The target was a UBN2 domain-containing protein from Sesamum.

Target sequence, possibly one domain of the protein: MKEVYVVLHRHIRYAGTKAFFGTKMAEGSSVQSHGFKMLSLVEKLDDFKGGLNNDAYIDVILQSLPPSYDPFIINYNINEFEKSIHELINMLVQYETTT

Starting minibinder sequence: SEQARRELRMGLLLLRIAKRLLRRARDEGKISERERRRIVERHRRAMRRAVRDGGDVLLTGLRAAAVALAVAARQ

The two are predicted to dock like this:
């Protein structure tokens, strides 16, 4: 039981990490759905020791966005925003609505 | 182009990393808040110009990161 738990825990952590870094938003898809998917992956990673800090999560989320979001990424990075992941998702939804 | 888009995103990421390193350096007493803001604003202005004018966004980010690393290396 203990050995199976350790192996399963490592596989789940690896799978969650791979999914988080590998998930990309398709052009034209819902940014809200994508944002909540990424947030779910962050929450799974935060359940494990050695999770990333908030800035690292934001970096990966910004890199996961399709090319039509480049103007958002430029503006976000040039300004000194200090946002939570939830706040970032809200900003992305607002951007999608106005474009 | 795909290469230009990759360079844009990498340059912007490097600027974010530089800003994080500079915040840590301030917290460690290596620079003041005034110095941190001055360095950040210099590189933000340079990045804004590079994006506006079709300049070298990747190089701009690399310069910011290099300055931040030099600050982080201070005793």
């Amino acid at each position: 039981m203990k050995e199976v738990y350790v192996v399963l825990h490592r596989h789940i952590r690896y799978a969650g990490t791979k999914a988080f870094f590998g998930t990309k938003m398709a052009e034209g898809s819902s940014v809200q759905s994508h944002g909540f998917k990424m947030l779910s992956l962050v929450e799974k990673l935060d359940d494990f020791k050695g999770g990333l800090n908030n800035d690292a999560y934001i970096d990966v989320i910004l890199q996961s966005l399709p090319p039509s979001y480049d103007p958002f990424i430029i503006n976000y990075n040039i300004n000194e925003f200090e946002k939570s992941i939830h706040e970032l998702i809200n900003m992305l939804v607002q951007y999608e609505t106005t474009t | 182009s795909e290469q230009a888009r990759r360079e844009l995103r990498m340059g912007l990421l490097l600027l974010r990393i530089a800003k994080r390193l500079l915040r840590r350096a301030r917290d460690e007493g290596k620079i003041s808040e005034r110095e941190r803001r001055r360095i950040v604003e210099r590189h933000r202005r340079a990045m804004r110009r590079a994006v506006r004018d079709g300049g070298d966004v990747l190089l701009t980010g690399l310069r910011a990161a290099a300055v931040a690393l030099a600050v982080a290396a201070r005793q």

Every structure and outcome described here was computed, and none was measured.

As a result of R5S and L15Y, both in the binder's first helix, predicted affinity rose over the starting design. Arg5 had rested against the target's Pro67 and Asp70 and formed a salt bridge with the aspartate, whereas Ser5 reached Asp70 with a hydrogen bond. Tyr15, like the leucine before it, only grazed the target's Asn77. Nearby, the binder's Arg9 gained packing against the target's Ile73, perhaps because a small residue at position 5 let the helix settle differently. Neither substitution could be credited alone, and both went into the baseline.

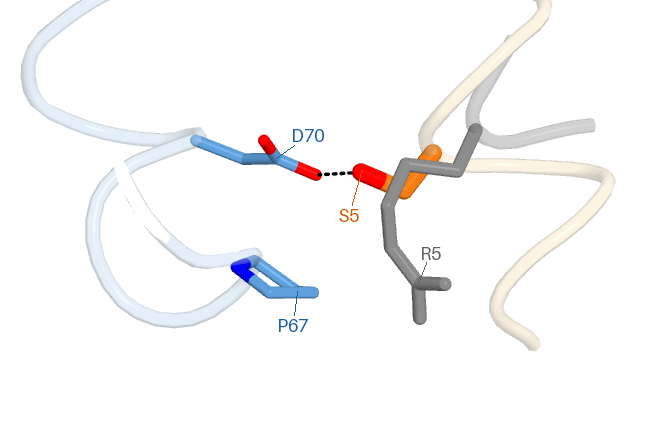
R5S beside the target's Pro67 and Asp70, with the old side chain in gray, the new one in orange and target residues in blue. Throughout, dashed lines are the polar contacts of just the one model drawn; the description keeps to bonds found in a majority of the models.

When S5Y and R44L were applied, predicted binding went down. Ser5 had hydrogen-bonded to the target's Asp70, and Arg44, in the second helix, to the backbone of the target's Ile78. The mutant could not be placed reliably, so its contacts were unknown. Tyrosine may have been too bulky at position 5, and a leucine side chain cannot donate a hydrogen bond. The baseline stayed as it was.

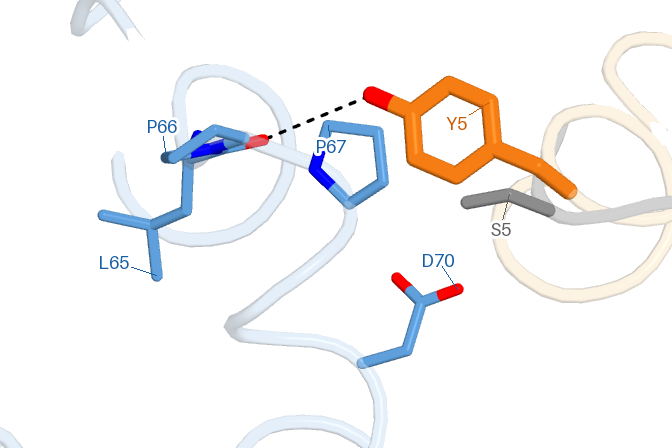
S5Y near the target's Pro66, Pro67 and Asp70.

In the L12D and R48E mutant, the modelled interaction was strongly disfavoured. Leu12 had nestled among the target's Ile73, Ile74 and Asn77, while Arg48 lay against its Ile78. No trustworthy binding arrangement emerged. Burying a carboxylate against isoleucines is costly, and adding negative charge opposite an acidic surface probably made matters worse. Both substitutions were dropped.

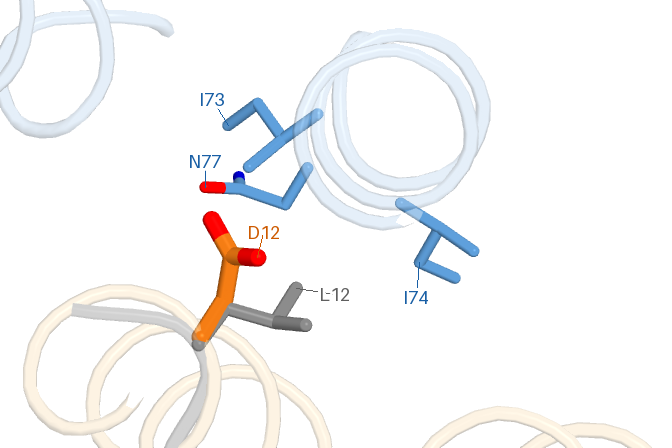
L12D laid onto the earlier pose, with the target's Ile73, Ile74 and Asn77.

After L13Y and R48L, the interface was predicted to be more stable. Tyr13 leaned on the target's Asp59, as Leu13 had, while Leu48 made lighter contact with the target's Ile78 than the arginine did. Elsewhere, the binder's Tyr15 now packed against the target's Asn77, and its Lys19 hydrogen-bonded to the backbone of the target's Asn77 and Asn79. The benefit may therefore have come from a closer fit along the first helix. This mutant became the baseline.

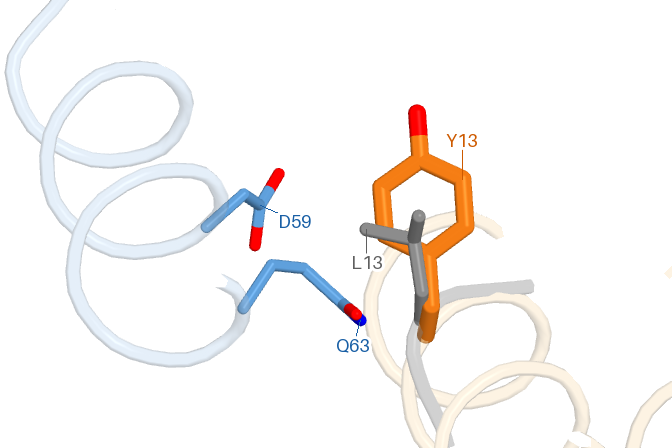
L13Y with the target's Asp59 and Gln63.

R9E and V40P, placed in the baseline, shifted predicted binding sharply for the worse. Arg9 had hydrogen-bonded to the backbone of the target's Gln63, Leu65 and Pro66, formed a salt bridge with its Asp70 and packed against its Ile73. Glutamate cannot donate those bonds and would repel the aspartate. Val40 had only brushed the target's Glu80, but proline could have disrupted the second helix. The mutant had no dependable position on the target and was set aside.

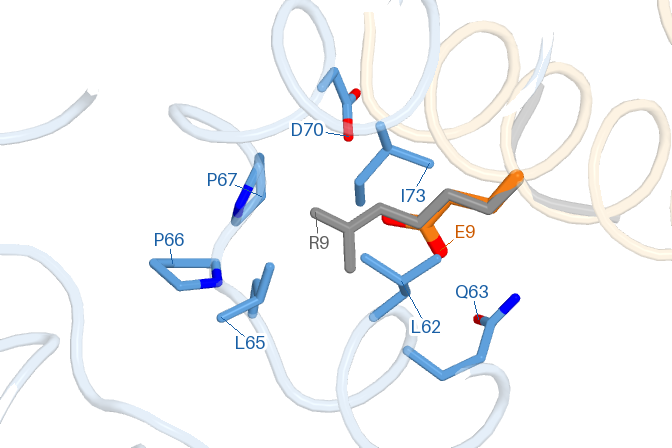
R9E laid onto the earlier pose, with the target's Gln63, Leu65, Pro66, Asp70 and Ile73.

The mutant carrying S5R, Y15L and L48R performed far worse than the baseline in the prediction. These reversions removed Ser5's hydrogen bond to the target's Asp70, Tyr15's packing on its Asn77 and Leu48's light touch on its Ile78, and the docking became uncertain. Only Tyr13 distinguished this sequence from the start, so that residue was evidently not enough to sustain the gains. The baseline was retained.

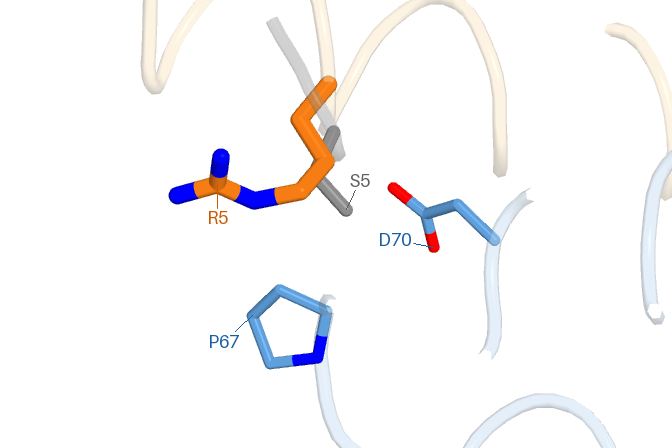
S5R beside the target's Pro67 and Asp70.

As a result of R9E, L12D and L48F, much of the predicted affinity was lost. Acidic residues replaced both Arg9, with its bonds to the target's backbone and Asp70, and Leu12, which had covered the target's Ile73 and Ile74. The complex could not be modelled convincingly. Both acidic substitutions had already appeared in poor mutants, so little could be learned about phenylalanine near the target's Ile78. None was kept.

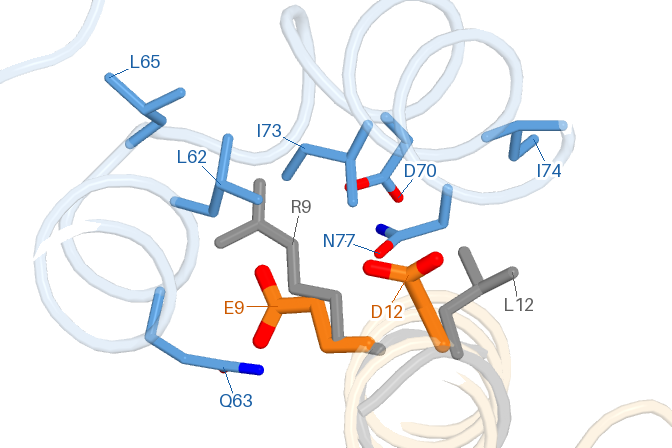
R9E and L12D laid onto the earlier pose, with the target's Gln63, Leu65, Asp70, Ile73, Ile74 and Asn77.

With L8F and K19Y applied, computed binding went down. Phe8 kept the leucine's contact with the target's Ile74 and also reached its Asp70. Tyr19 traded the lysine's hydrogen bonds to the target's backbone for packing against its Glu80, and the binder's Arg23 gained a salt bridge to the target's Glu82. However, the binder lost Ser5's bond to the target's Asp70, Leu12's packing on its Asn77 and Arg16's bond to its Asp55 backbone. The larger rings may have nudged the helix out of place, and the baseline stood.

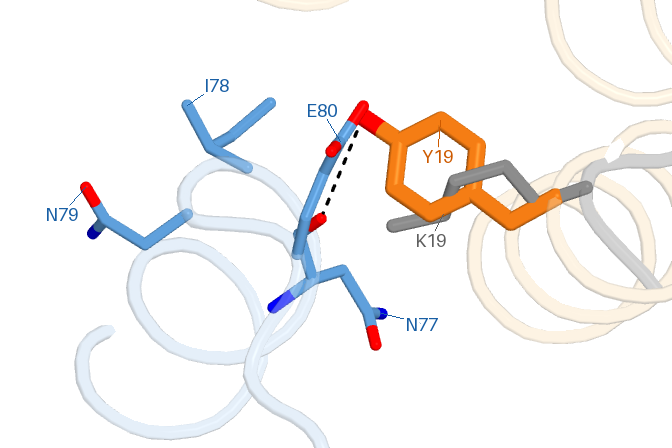
K19Y with the target's Asn77, Ile78, Asn79 and Glu80.

In the Y15R and M47R mutant, the interaction was predicted to be heavily disfavoured. Tyr15 had packed against the target's Asn77, and Met47, in the second helix, against its Ile78. With no credible placement to inspect, the likely explanation was that arginines fitted this uncharged patch poorly, despite the acidic residues nearby. Neither was carried forward.

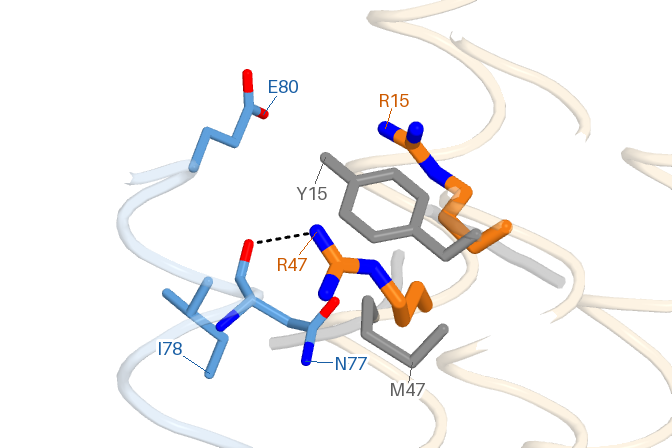
M47R and Y15R near the target's Asn77, Ile78 and Glu80.

After R16Y and R20Y, the modelled interface was much less stable. Both arginines had formed salt bridges with the target's Asp59. Arg16 had also hydrogen-bonded to the backbone of the target's Asp55, while Arg20 lay against that residue. Tyrosines offer no positive charge to these aspartates, which probably explained why the mutant found no well-defined pose. The arginines stayed.

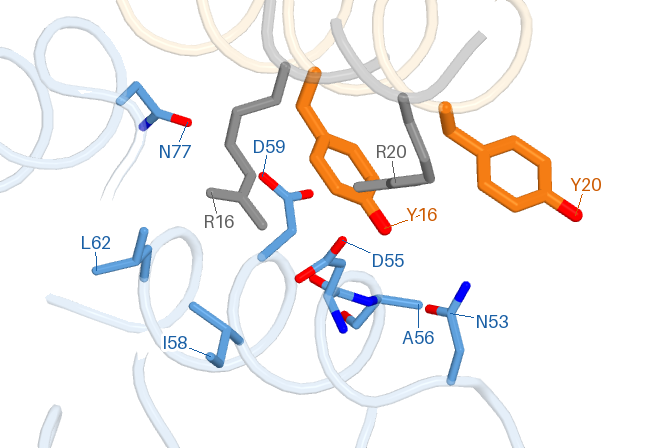
R16Y and R20Y with the target's Asp55, Asp59, Leu62 and Asn77.

L14I, L58R and Q75N, introduced together, shifted predicted binding favourably. These positions lay in the first helix, the third helix and the binder's tail, and none touched the target steadily before or after. The only new contact was between the binder's Leu8 and the target's Asp70, so the contacts did little to explain the gain. All three entered the baseline.

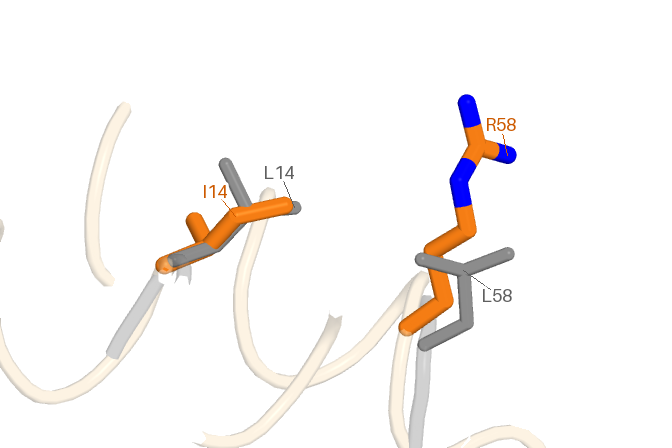
L14I and L58R, with no target residue close enough to be drawn.

The E28A and A46K mutant performed about on a par with the baseline in the prediction. Neither position, in the first and second helices respectively, had a lasting contact with the target in either form. Extra positive charge away from the interface apparently brought little, and the baseline was left unchanged.

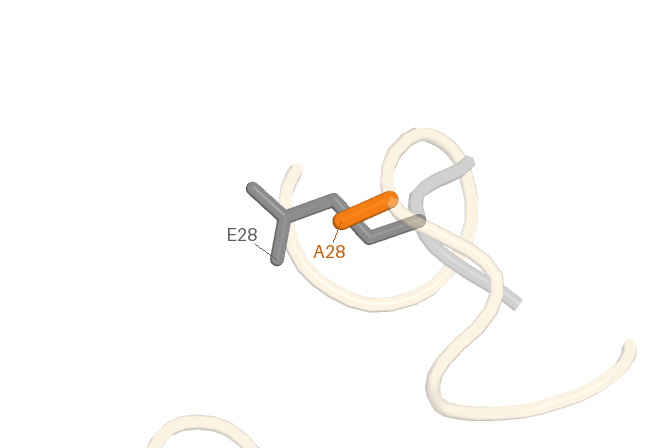
E28A, with no target residue near enough to be shown.

As a result of K19L and V51L, predicted affinity increased. Leu19 gave up the lysine's hydrogen bonds to the target's Asn77 and Asn79 and packed on its Glu80, while Leu51 kept the valine's contact with the target's Ile74. The binder's Leu12 gained a backbone hydrogen bond to the target's Asn77, and its Arg16 settled against the target's Leu62 and Tyr76. Salt bridges from the binder's Arg16 and Arg23 to the target's Asp55 were lost, but closer packing seemed to outweigh that. Tyr19 had also reached Glu80, so that contact alone was an unlikely explanation. Both leucines joined the baseline.

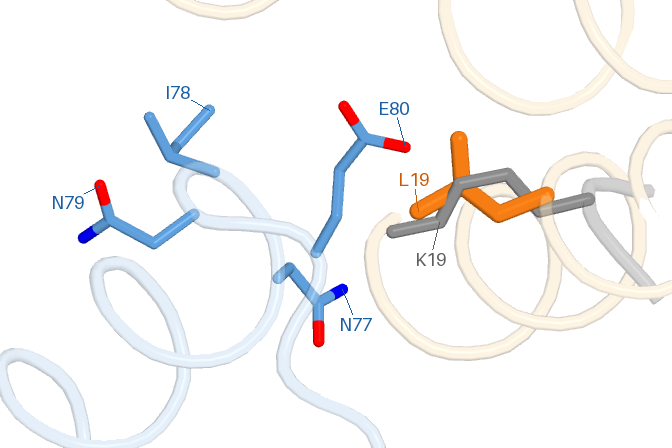
K19L with the target's Asn77, Ile78, Asn79 and Glu80.

When R20N and R23E were applied, predicted binding fell steeply. Arg20 had formed salt bridges with the target's Asp55 and Asp59, whereas Asn20 hardly reached Asp55. Arg23 had paired with the target's Glu80 and Glu82, and Glu23 now put a like charge beside them. The binder's Arg16 also lost its salt bridge to the target's Asp59, and its Leu12 and Tyr15 lost interactions with the target's Asn77. Lost attraction and new repulsion appeared to loosen the helix, and the mutant was discarded.

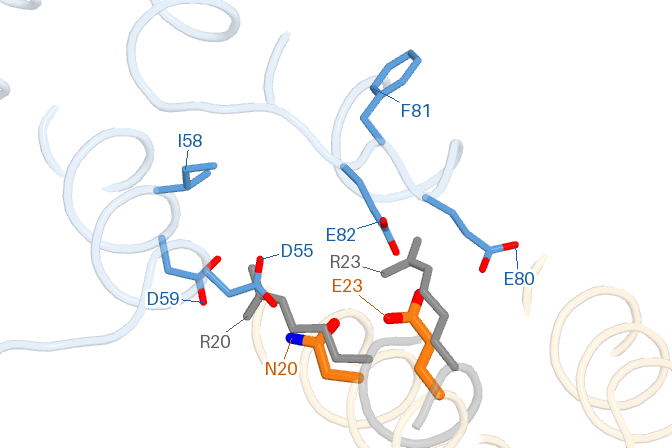
R23E and R20N with the target's Asp55, Asp59, Glu80 and Glu82.

In the R9Y and R20V mutant, the computed interaction was strongly disfavoured, and its geometry was unresolved. Tyrosine could hardly reproduce Arg9's network with the target's backbone and Asp70, and valine lacked the charge and reach that Arg20 had offered the target's Asp55 and Asp59. Either loss could have been responsible. The baseline remained.

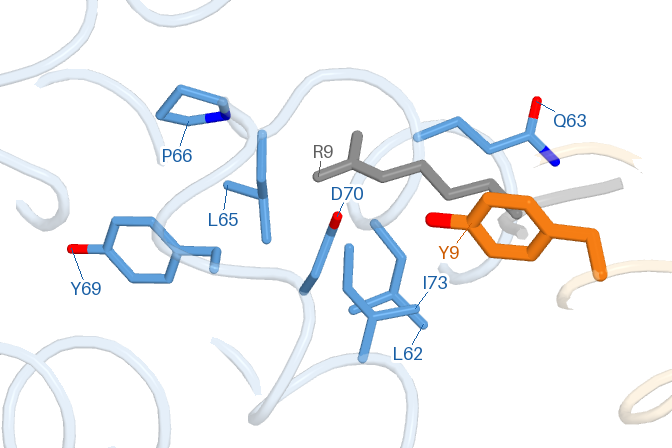
R9Y with the target's Gln63, Leu65, Pro66, Asp70 and Ile73.

After R9E, R23Q and R44V, the interface was predicted to be far less stable. The binder adopted a different pose, in which Glu9 lay against the target's Leu52, away from Arg9's former partners. Gln23 still touched the target's Glu80 but lacked the arginine's salt bridges, and position 44 moved from the target's Ile78 to its Ile74 and Asn77. The shift suggested that these arginines had helped to orient the binder, and they were retained.

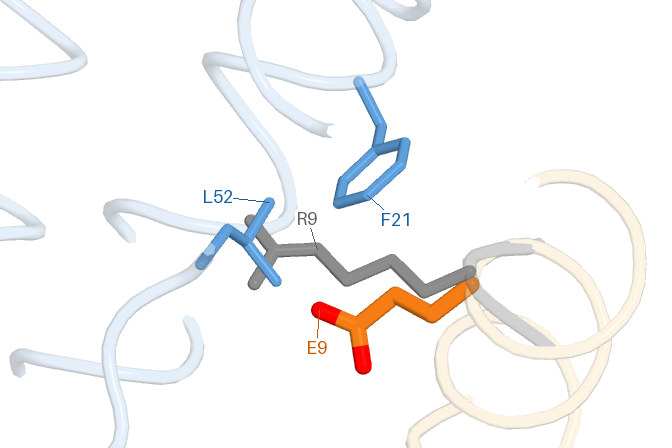
R9E with the old binder laid onto the new pose, near the target's Phe21 and Leu52.

Y15V and R44A, placed in the baseline, shifted predicted binding very unfavourably. Tyr15 had packed on the target's Asn77 and Arg44 on its Ile78. The mutant's placement was too uncertain to interpret, but the shorter side chains probably left those neighbouring residues uncovered. Both substitutions were rejected.

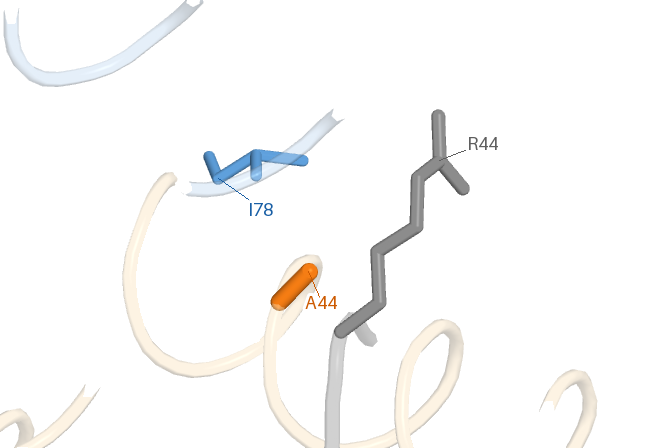
R44A beside the target's Ile78.

The L8S and R9K mutant performed far worse than the baseline in the prediction, with no reliable docking. Leu8 had packed against the target's Asp70 and Ile74, a surface serine was probably too small to cover. Lysine kept Arg9's charge but lacked the broad guanidinium group that had bonded to the target's Gln63, Leu65 and Pro66 backbone. Shape may thus have mattered as well as charge, although the two effects were not separated. The baseline held.

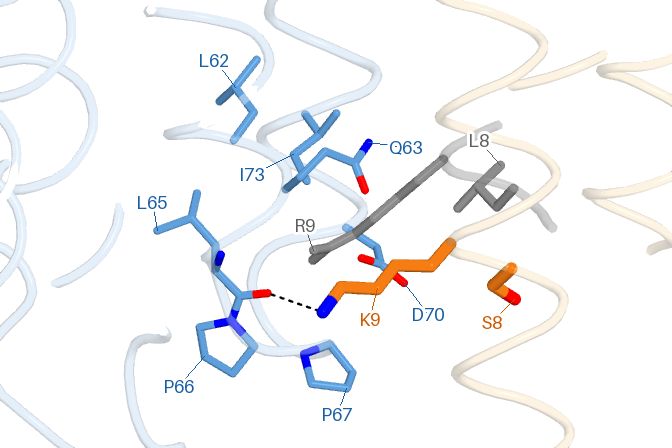
R9K and L8S with the target's Gln63, Leu65, Pro66, Asp70 and Ile73.

The best design overall carried R5S, L13Y, L14I, L15Y, K19L, R48L, V51L, L58R and Q75N. It was predicted to bind far better than the start, with a confidently modelled interface.

Final sequence: SEQASRELRMGLYIYRIALRLLRRARDEGKISERERRRIVERHRRAMLRALRDGGDVRLTGLRAAAVALAVAARN

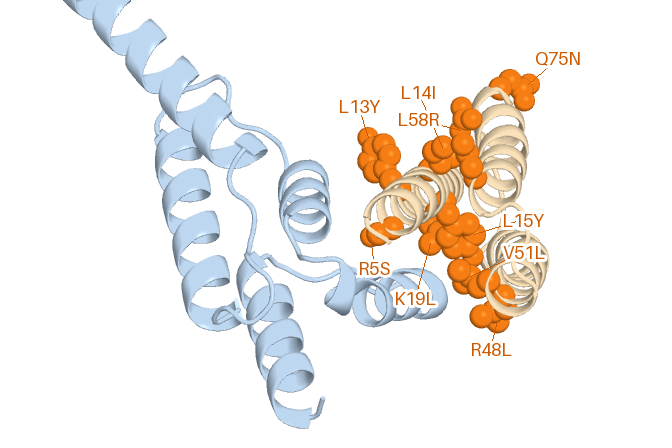
The final complex, with the target in pale blue, the binder in pale orange and side chains that differ from the start as orange spheres.

The predictions favoured a first helix that met the target's acidic residues with arginines. The binder's Arg9 engaged the target's Asp70 and adjacent backbone, Arg16 and Arg20 shared the target's Asp59, Arg20 also reached its Asp55, and Arg23 paired with its Glu80 and Glu82. The binder's Arg36 added a salt bridge to that same Glu80.

Alongside these charges, the models favoured hydrophobic cover, with the binder's Leu8, Leu12 and Leu51 over the target's Ile73 and Ile74, and its Met47, Leu48 and long Arg44 side chain over the target's Ile78. The best combination also had a small polar residue at binder position 5, tyrosines at 13 and 15, and leucine at 19. Since substitutions always came in groups, each individual preference remained an inference. The predictions argued against acidic residues at binder positions 9, 12 and 23, against replacing the arginines at 9, 16, 20, 23 and 44, and against adding bulk at 5 or shrinking the side chains at 8 and 15.